# Mutations at the interface between a nanobody and a bacterial toxin

The surface covered by the nanobody ran from an acidic helix, across strands bearing aromatic side chains, to loops that mixed hydrophobic and acidic residues. It belonged to a bacterial cytotoxic translational repressor of a toxin-antitoxin stability system. All structures and effects on binding described here came from computation rather than experiment.

Target sequence: MVFYDEDIKNDIKKGVLPQQIARLFVHAFQALDQTGDLNLFDIKKLKTSSSDEFYRLRKGKYRAIFTMSGRDFYVHAITKRGEVYRKWP

Starting nanobody: EVQLVESGGGVVQPGGSLRLSCAASGFSFSLFAMSWVRQAPGKGPEWVSRISGSGSSTYYADSVKGRFTISRDNSKNTLYLQMNSLRPEDTALYYCARWEPGRGPFFSSSQGTLVTVSS

A model of the two together, with the target as the first chain:
């Protein structure tokens, strides 16, 4: 299952996140959910001091920050690369 | 380690107000949606409210809509619940929790904060 933070949905509604870009990430996470193969996309594990294991999926100028639990994906944010969207871990 | 510490509970008369706080540490607070959950004596846990990571979206149980306001200050890693027009049935132990989609209610490792509404 893929779960998206409500902030992502609101960003699409407000036009902050272009709908075309959002579709690229939705298709990517659908493929990850179906296959379980992280090598399908440009994914890196992020180094953090948190107990959570964060990953970044990159598409062009944008990145999605996500965590995994079992077969589930929790997508926390989709932002432009280099933007300070929220306080970074 | 994820740590959540609730405070602000107490004894208050019906119609009164309280503001609960939840101090978070050990995780990237602003990336996670947060919830308030309460447990009244002799009852199971009841979801009260949820707020998105940025704070831009809020959700409430029908039993508290219009009376309770969830908020957060990501610069202080703190979650709040403003409770107004309190009723005796709001008497419960209140917990904050990190919202975990695809899982049942996530209980914090803390003891919660007790709210008692009585004359």
């Amino acid at each position: 299952m893929v779960f998206y933070d409500e902030d992502i949905k609101n960003d699409i509604k407000k036009g902050v996140l272009p709908q075309q870009i959002a579709r690229l990430f939705v298709h990517a996470f659908q493929a990850l959910d179906q296959t379980g193969d992280l090598n399908l996309f440009d994914i890196k594990k992020l180094k953090t001091s948190s107990s959570d294991e964060f990953y970044r999926l990159r598409k062009g100028k944008y990145r999605a920050i996500f965590t995994m639990s079992g077969r589930d994906f929790y997508v926390h944010a989709i932002t432009k690369r280099g933007e300070v969207y929220r306080k970074w871990p | 380690e994820v740590q959540l510490v609730e405070s602000g509970g107490g004894v208050v008369q019906p119609g009164g107000s309280l503001r609960l706080s939840c101090a978070a540490s050990g995780f990237s607070f602003s990336l996670f949606a947060m919830s308030w959950v309460r447990q009244a004596p002799g009852k199971g846990p009841e979801w009260v409210s949820r707020i998105s990571g940025s704070g831009s979206s809020t959700y409430y149980a029908d039993s508290v809509k219009g009376r309770f306001t969830i908020s957060r200050d990501n610069s202080k890693n703190t979650l709040y619940l403003q409770m107004n027009s309190l009723r005796p049935e709001d008497t419960a132990l209140y917990y904050c929790a990190r919202w975990e989609p695809g899982r049942g209610p996530f209980f914090s490792s803390s003891q919660g904060t007790l709210v008692t509404v009585s004359s």

Residues were numbered sequentially along each chain, not by an antibody scheme. Each variant was made from, and compared with, the incumbent, meaning the best design so far, initially the starting nanobody.

## G53K

G53K made the modelled interaction much weaker. The glycine backbone had hydrogen-bonded to D7 in the target helix, whereas the lysine variant could not be placed reliably. A backbone lying so close to the target probably left little room for a long side chain, even one of complementary charge.

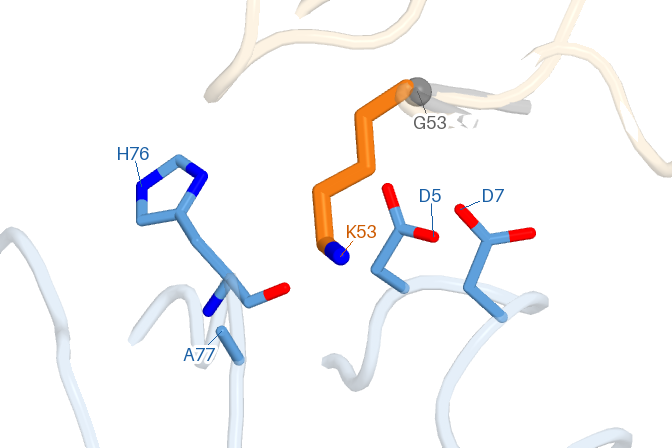
G53K is shown with the old residue in gray, the new in orange, and target D5, D7, H76 and A77 in blue. Only one of the repeated predictions is pictured each time, with dashes for its possible hydrogen bonds; the text follows the consensus of the predictions, so the two can differ.

## F32Q, S52Y and Y59N

Predicted affinity decreased sharply with F32Q, S52Y and Y59N. Binder F32 had rested against target D52, F54 and H76, while binder S52 and Y59 had hydrogen-bonded to target D7 and E6, respectively. No dependable complex emerged, so lost aromatic packing could not be distinguished from possible crowding at the helix.

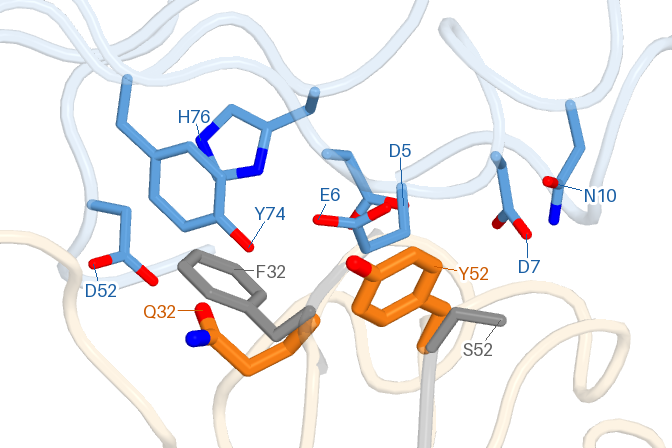
S52Y and F32Q are overlaid on the incumbent's pose near target E6, D7, D52 and H76.

## F27H and S52R

The variant carrying F27H and S52R was predicted to bind far more weakly, and its orientation was uncertain. Binder F27 had only grazed target S50 and D52. Suspicion therefore fell mainly on the arginine, which replaced a compact hydrogen-bonding partner of target D7.

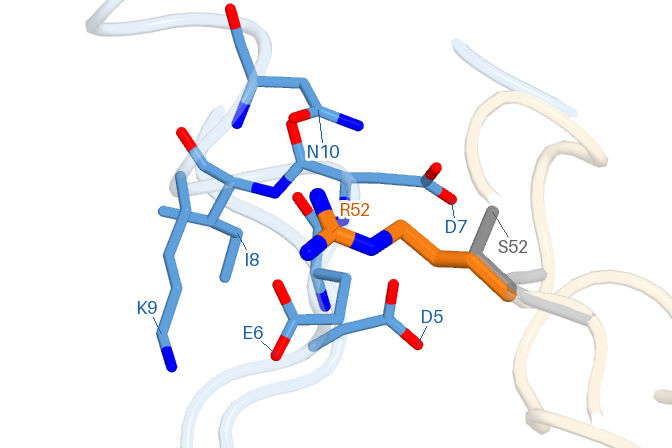
S52R is superimposed on the incumbent's pose beside target D5, E6, D7 and N10.

## G26A, F27Y and F32Y

Together, G26A, F27Y and F32Y lowered predicted affinity. Binder G26 and F27 had lain at the fringe, near target S50, while F32 had packed directly against the target. That made the new hydroxyl at position 32 a plausible cause, although no trustworthy geometry was available to confirm it.

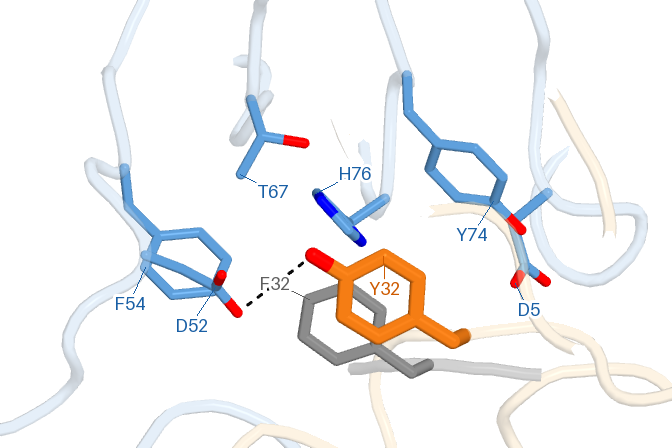
F32Y appears among target D52, F54, Y74 and H76.

## S52K and W99V

With S52K and W99V, the modelled interaction became much weaker. Binder W99 had made no persistent target contact, whereas S52 had bonded to target D7. The variant's placement was unresolved; lysine may have been too long for the serine's site, though removing tryptophan could also have altered its own loop.

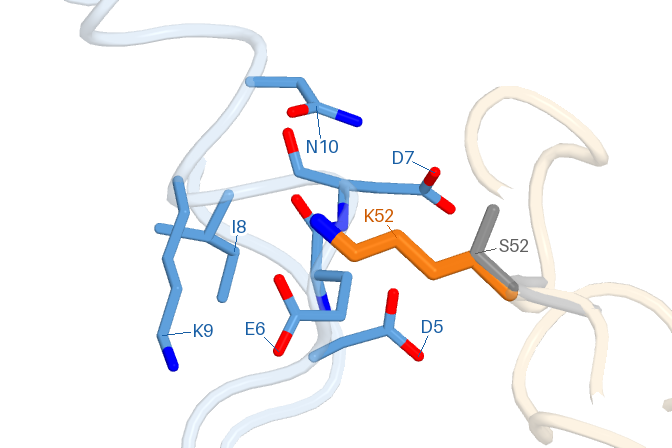
S52K is laid onto the incumbent's pose alongside target residues D5 to N10.

## R98V

R98V alone caused a large decrease in predicted affinity. The arginine had formed a salt bridge with D52 in a target loop, which a short, uncharged valine could not reproduce. No convincing binding mode remained, suggesting that this charge pair helped to anchor the nanobody.

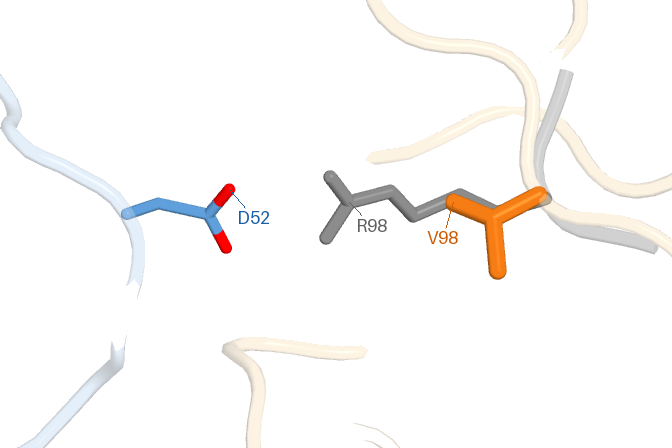
R98V is overlaid on the incumbent's pose next to target D52.

## F32Y

On its own, F32Y greatly weakened the modelled interaction. The phenylalanine's packing against target D52, F54 and H76 gave way to an ill-defined complex, perhaps because the site could not accommodate an added hydroxyl. The contacts did not explain why the loss had been milder alongside G26A and F27Y.

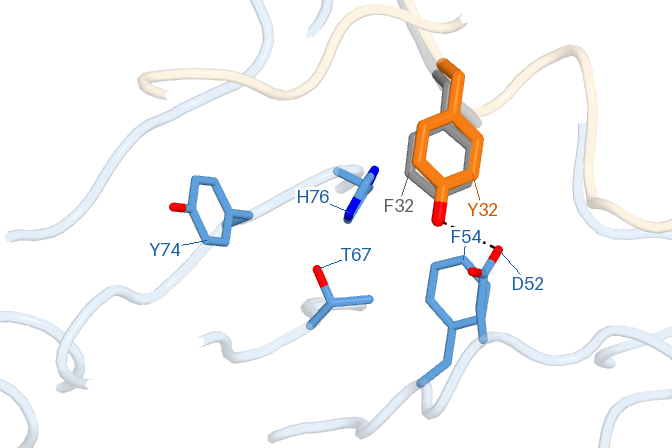
F32Y is shown with target D52, F54, T67, Y74 and H76.

## G102S

The G102S variant was predicted to bind more tightly and became the incumbent. Glycine had only brushed target F3 and D72, whereas serine hydrogen-bonded to target S69. Elsewhere, binder L31 gained packing against target K87, and the backbone of binder A33 bonded to target Y74. A small polar side chain apparently suited this edge of the interface and may have helped the nanobody settle against the strands.

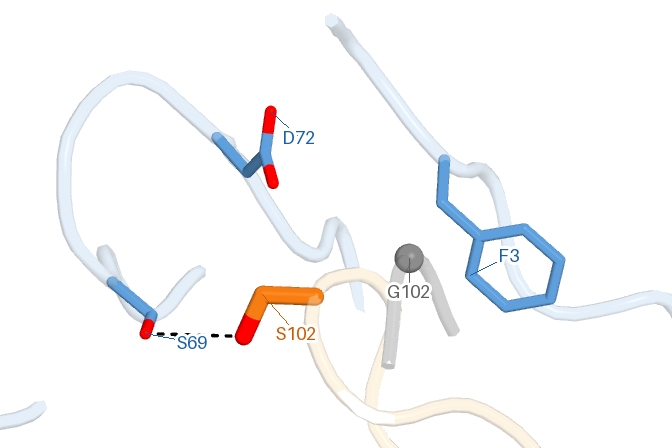
G102S is shown beside target F3, S69 and D72.

## F32Y and S54D

Pairing F32Y with S54D reduced predicted affinity steeply, leaving no credible arrangement of the complex. Binder S54 had hydrogen-bonded to target D7, so aspartate would have brought like charges together. However, F32Y had already been very costly alone, and any additional penalty from S54D could not be established.

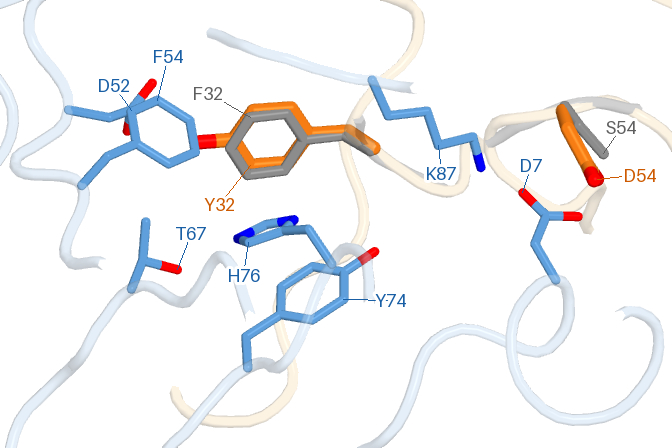
F32Y and S54D are superimposed on the incumbent's pose near target D7, D52, F54 and H76.

## S52R

As a single mutation, S52R left the modelled interaction far weaker. Serine had hydrogen-bonded to target D7, but with arginine the nanobody had no well-defined position. Since the charge should have suited the acidic helix, size or geometry was the likelier obstacle.

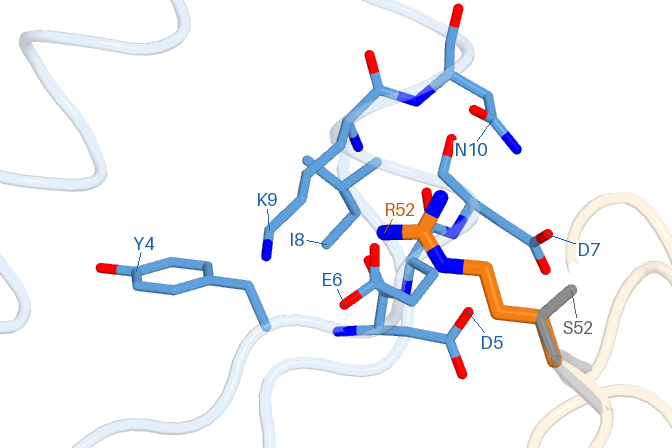
S52R is laid onto the incumbent's pose beside target residues Y4 to N10.

## S52G and S102N

A large drop in predicted affinity followed S52G and S102N. The serines had bonded to target D7 and S69, respectively, and the new contacts could not be assigned with confidence. Glycine could hardly have caused crowding, which hinted that the hydroxyl of binder S52 mattered, although the asparagine might equally have been responsible.

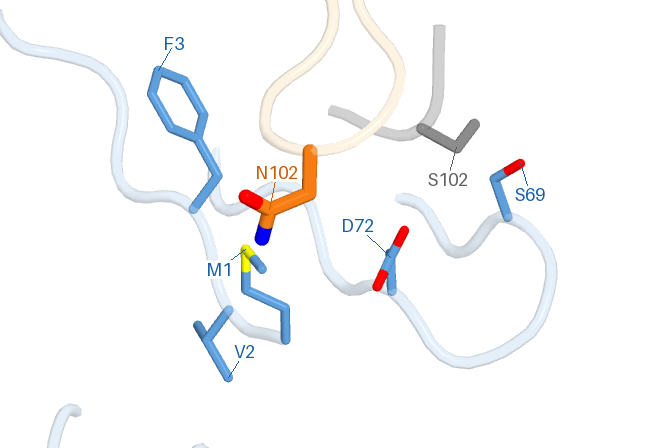
S102N is overlaid on the incumbent's pose near target F3, S69 and D72.

## G53E and P101V

The nanobody bearing G53E and P101V was predicted to bind much more weakly. Glutamate added bulk and negative charge where the glycine backbone had met target D7, and valine replaced a proline lying against target F3 and Y74. Either could have accounted for the lack of a reliable bound structure.

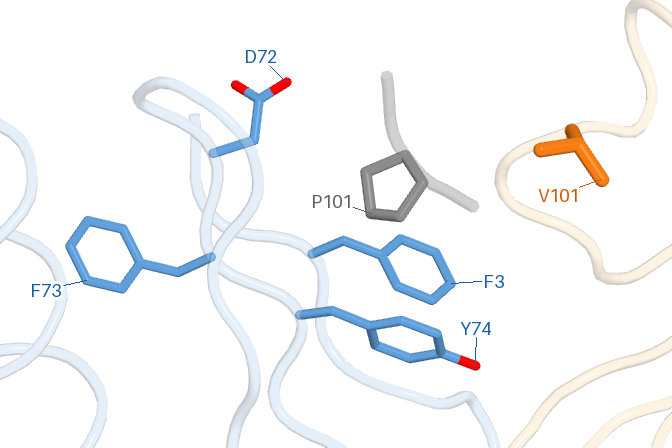
P101V is superimposed on the incumbent's pose with target F3, D72, F73 and Y74.

## S54R and S56G

S54R and S56G made the modelled interaction much stronger, and both were carried forward. Binder R54 kept the backbone hydrogen bond to target D7, packed against that residue, bonded to its backbone, and formed salt bridges with target D7 and D11. At binder position 56, the serine's bonds to target D7 and N10 gave way to a glycine backbone bond to D7.

Binder G53 also gained a backbone bond to target D5, while binder L31 shifted its packing from target K87 to W88. Charge complementarity with the helix was a likely contributor, but neither mutation was tested alone.

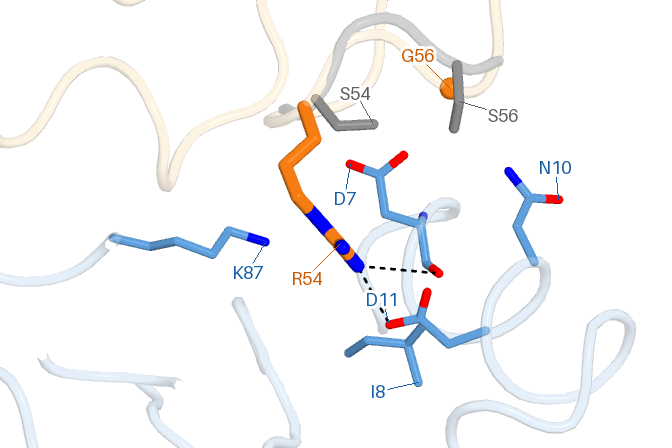
S54R and S56G appear with target D7, I8, N10, D11 and K87.

## S28F, L31F and A33S

Predicted affinity decreased with S28F, L31F and A33S. Binder F28 retained the serine's contacts with target F54 and W88 and extended to T48, S50 and P89. Binder F31 kept the leucine's partners, and S33 preserved the backbone bond to target Y74. The contacts thus offered no explanation, and broader packing did not guarantee a better design.

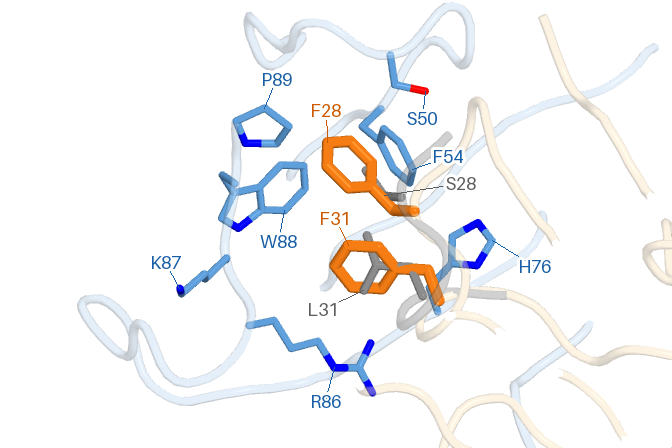
L31F and S28F are shown among target S50, F54, H76, W88 and P89.

## F32I, S52H and G53P

Combining F32I, S52H and G53P severely weakened the modelled interaction, and the bound geometry became uncertain. Isoleucine removed the ring that had met target D52, F54, Y74 and H76. Histidine enlarged a residue facing target D7, and proline eliminated a backbone amide hydrogen where glycine had bonded to target D5 and D7. Their individual costs could not be separated.

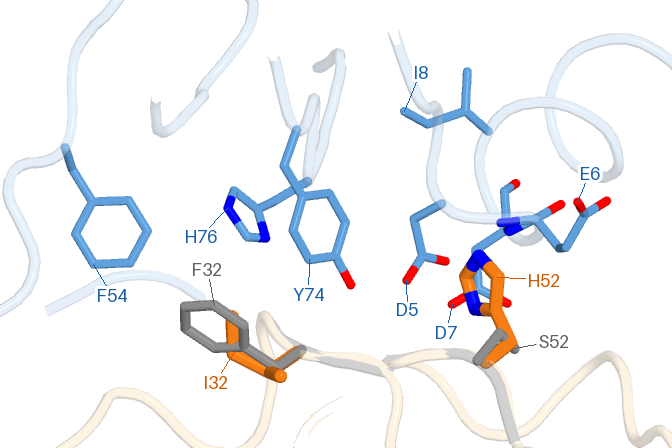
F32I and S52H are overlaid on the incumbent's pose near target D7, F54, Y74 and H76.

## L31F and P101I

The variant with L31F and P101I was predicted to bind more weakly. Binder F31 still touched target F54, H76 and W88, but I101 lost the proline's packing against target F3 and Y74. Binder F32 and A33 also disengaged from Y74, although binder W99 gained contact with target Y4 and D5. A looser fit over the strands was plausible, but L31F, present in both this and an earlier unfavorable variant, could have contributed.

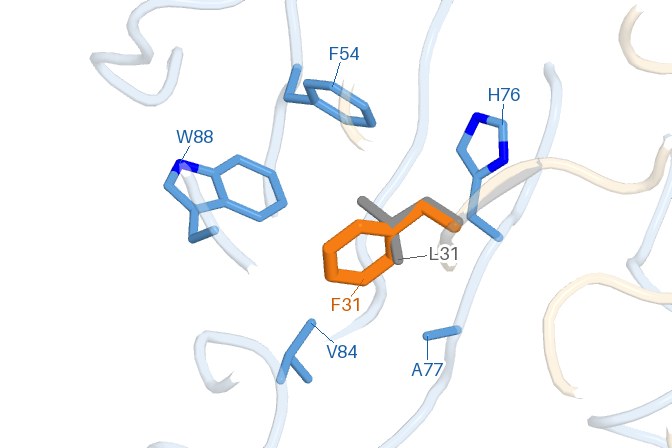
L31F is shown against target F54, H76, A77, V84 and W88.

## R98S

R98S lowered predicted affinity drastically. It removed the salt bridge to target D52, and the nanobody could no longer be positioned with assurance. Polar serine thus fared like hydrophobic valine, implying that this site needed the arginine's charge, its reach, or both.

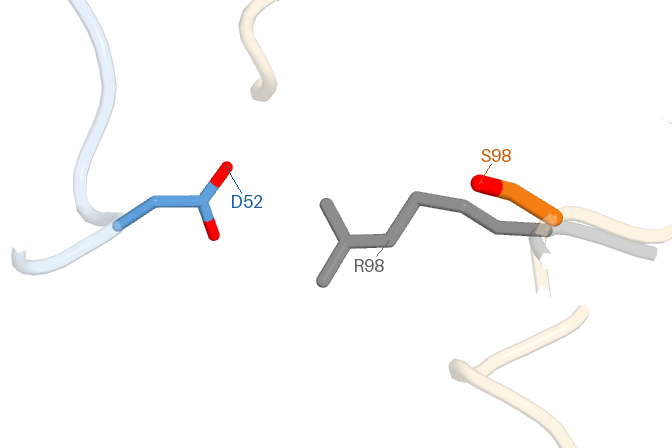
R98S appears beside target D52.

## R54K

The modelled interaction became weaker with R54K. Lysine kept the backbone bond and packing with target D7 and the salt bridge to target D11, but lost both the salt bridge to D7 and the bond to that residue's backbone. Since charge was conserved, arginine's advantage probably lay in its broad guanidinium group, which can engage several acceptors at once.

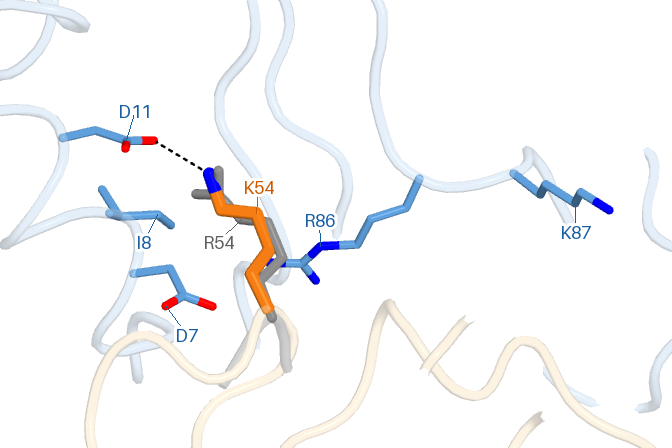
R54K is shown with target D7, I8, D11, R86 and K87.

## S28I, R50K and Y59H

Predicted affinity increased with S28I, R50K and Y59H, and all three were retained. Binder I28 added target P89 to the serine's contacts with target F54 and W88. Binder R50 had only skimmed target E6, and K50 made no lasting contact, while H59 preserved the tyrosine's hydrogen bond and packing with E6. A better hydrophobic fit at position 28 was a reasonable interpretation, though no variant isolated it.

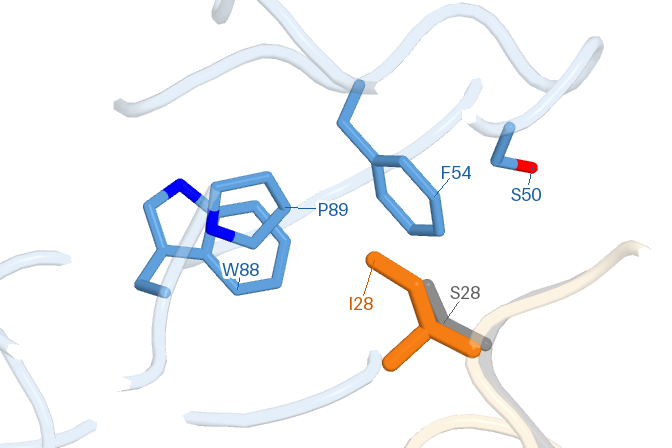
S28I appears among target S50, F54, W88 and P89.

## S28I, R50K, S54R, S56G, Y59H and G102S together

The best design overall carried these six mutations and was predicted, with a confidently modelled interface, to bind far more tightly than the starting nanobody.

Final sequence: EVQLVESGGGVVQPGGSLRLSCAASGFIFSLFAMSWVRQAPGKGPEWVSKISGRGGSTHYADSVKGRFTISRDNSKNTLYLQMNSLRPEDTALYYCARWEPSRGPFFSSSQGTLVTVSS

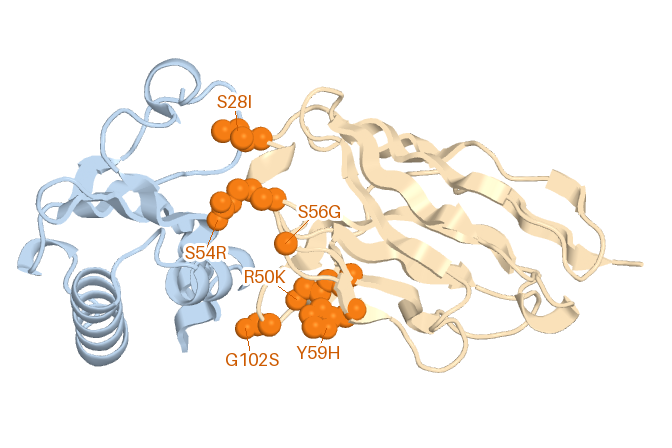
The whole final complex is shown with the target in pale blue, the binder in pale orange, and side chains differing from the start as orange spheres.

At the acidic helix, the predictions favored small binder residues around one long cation. S52, G53 and G56 hydrogen-bonded to target D7, while R54, preferred over lysine, engaged D7 and in the final complex kept its salt bridge only to target D11. Binder S57 and H59 bonded to target N10 and E6, respectively.

Across the strands and loops, they favored hydrophobic packing supported by polar anchors. Binder I28, L31 and F32 gathered around target F54, binder W99 and P101 covered target F3 and Y74, and binder R98 paired with target D52. Serine was preferred to glycine at binder position 102, although its bond to target S69 was not evident in the final complex.

The predictions argued most clearly against long side chains at binder positions 52 and 53, a hydroxyl on F32, and loss of R98. Phenylalanine at position 31, acidic residues facing the helix and replacement of P101 also appeared unfavorable, but were examined only alongside other mutations.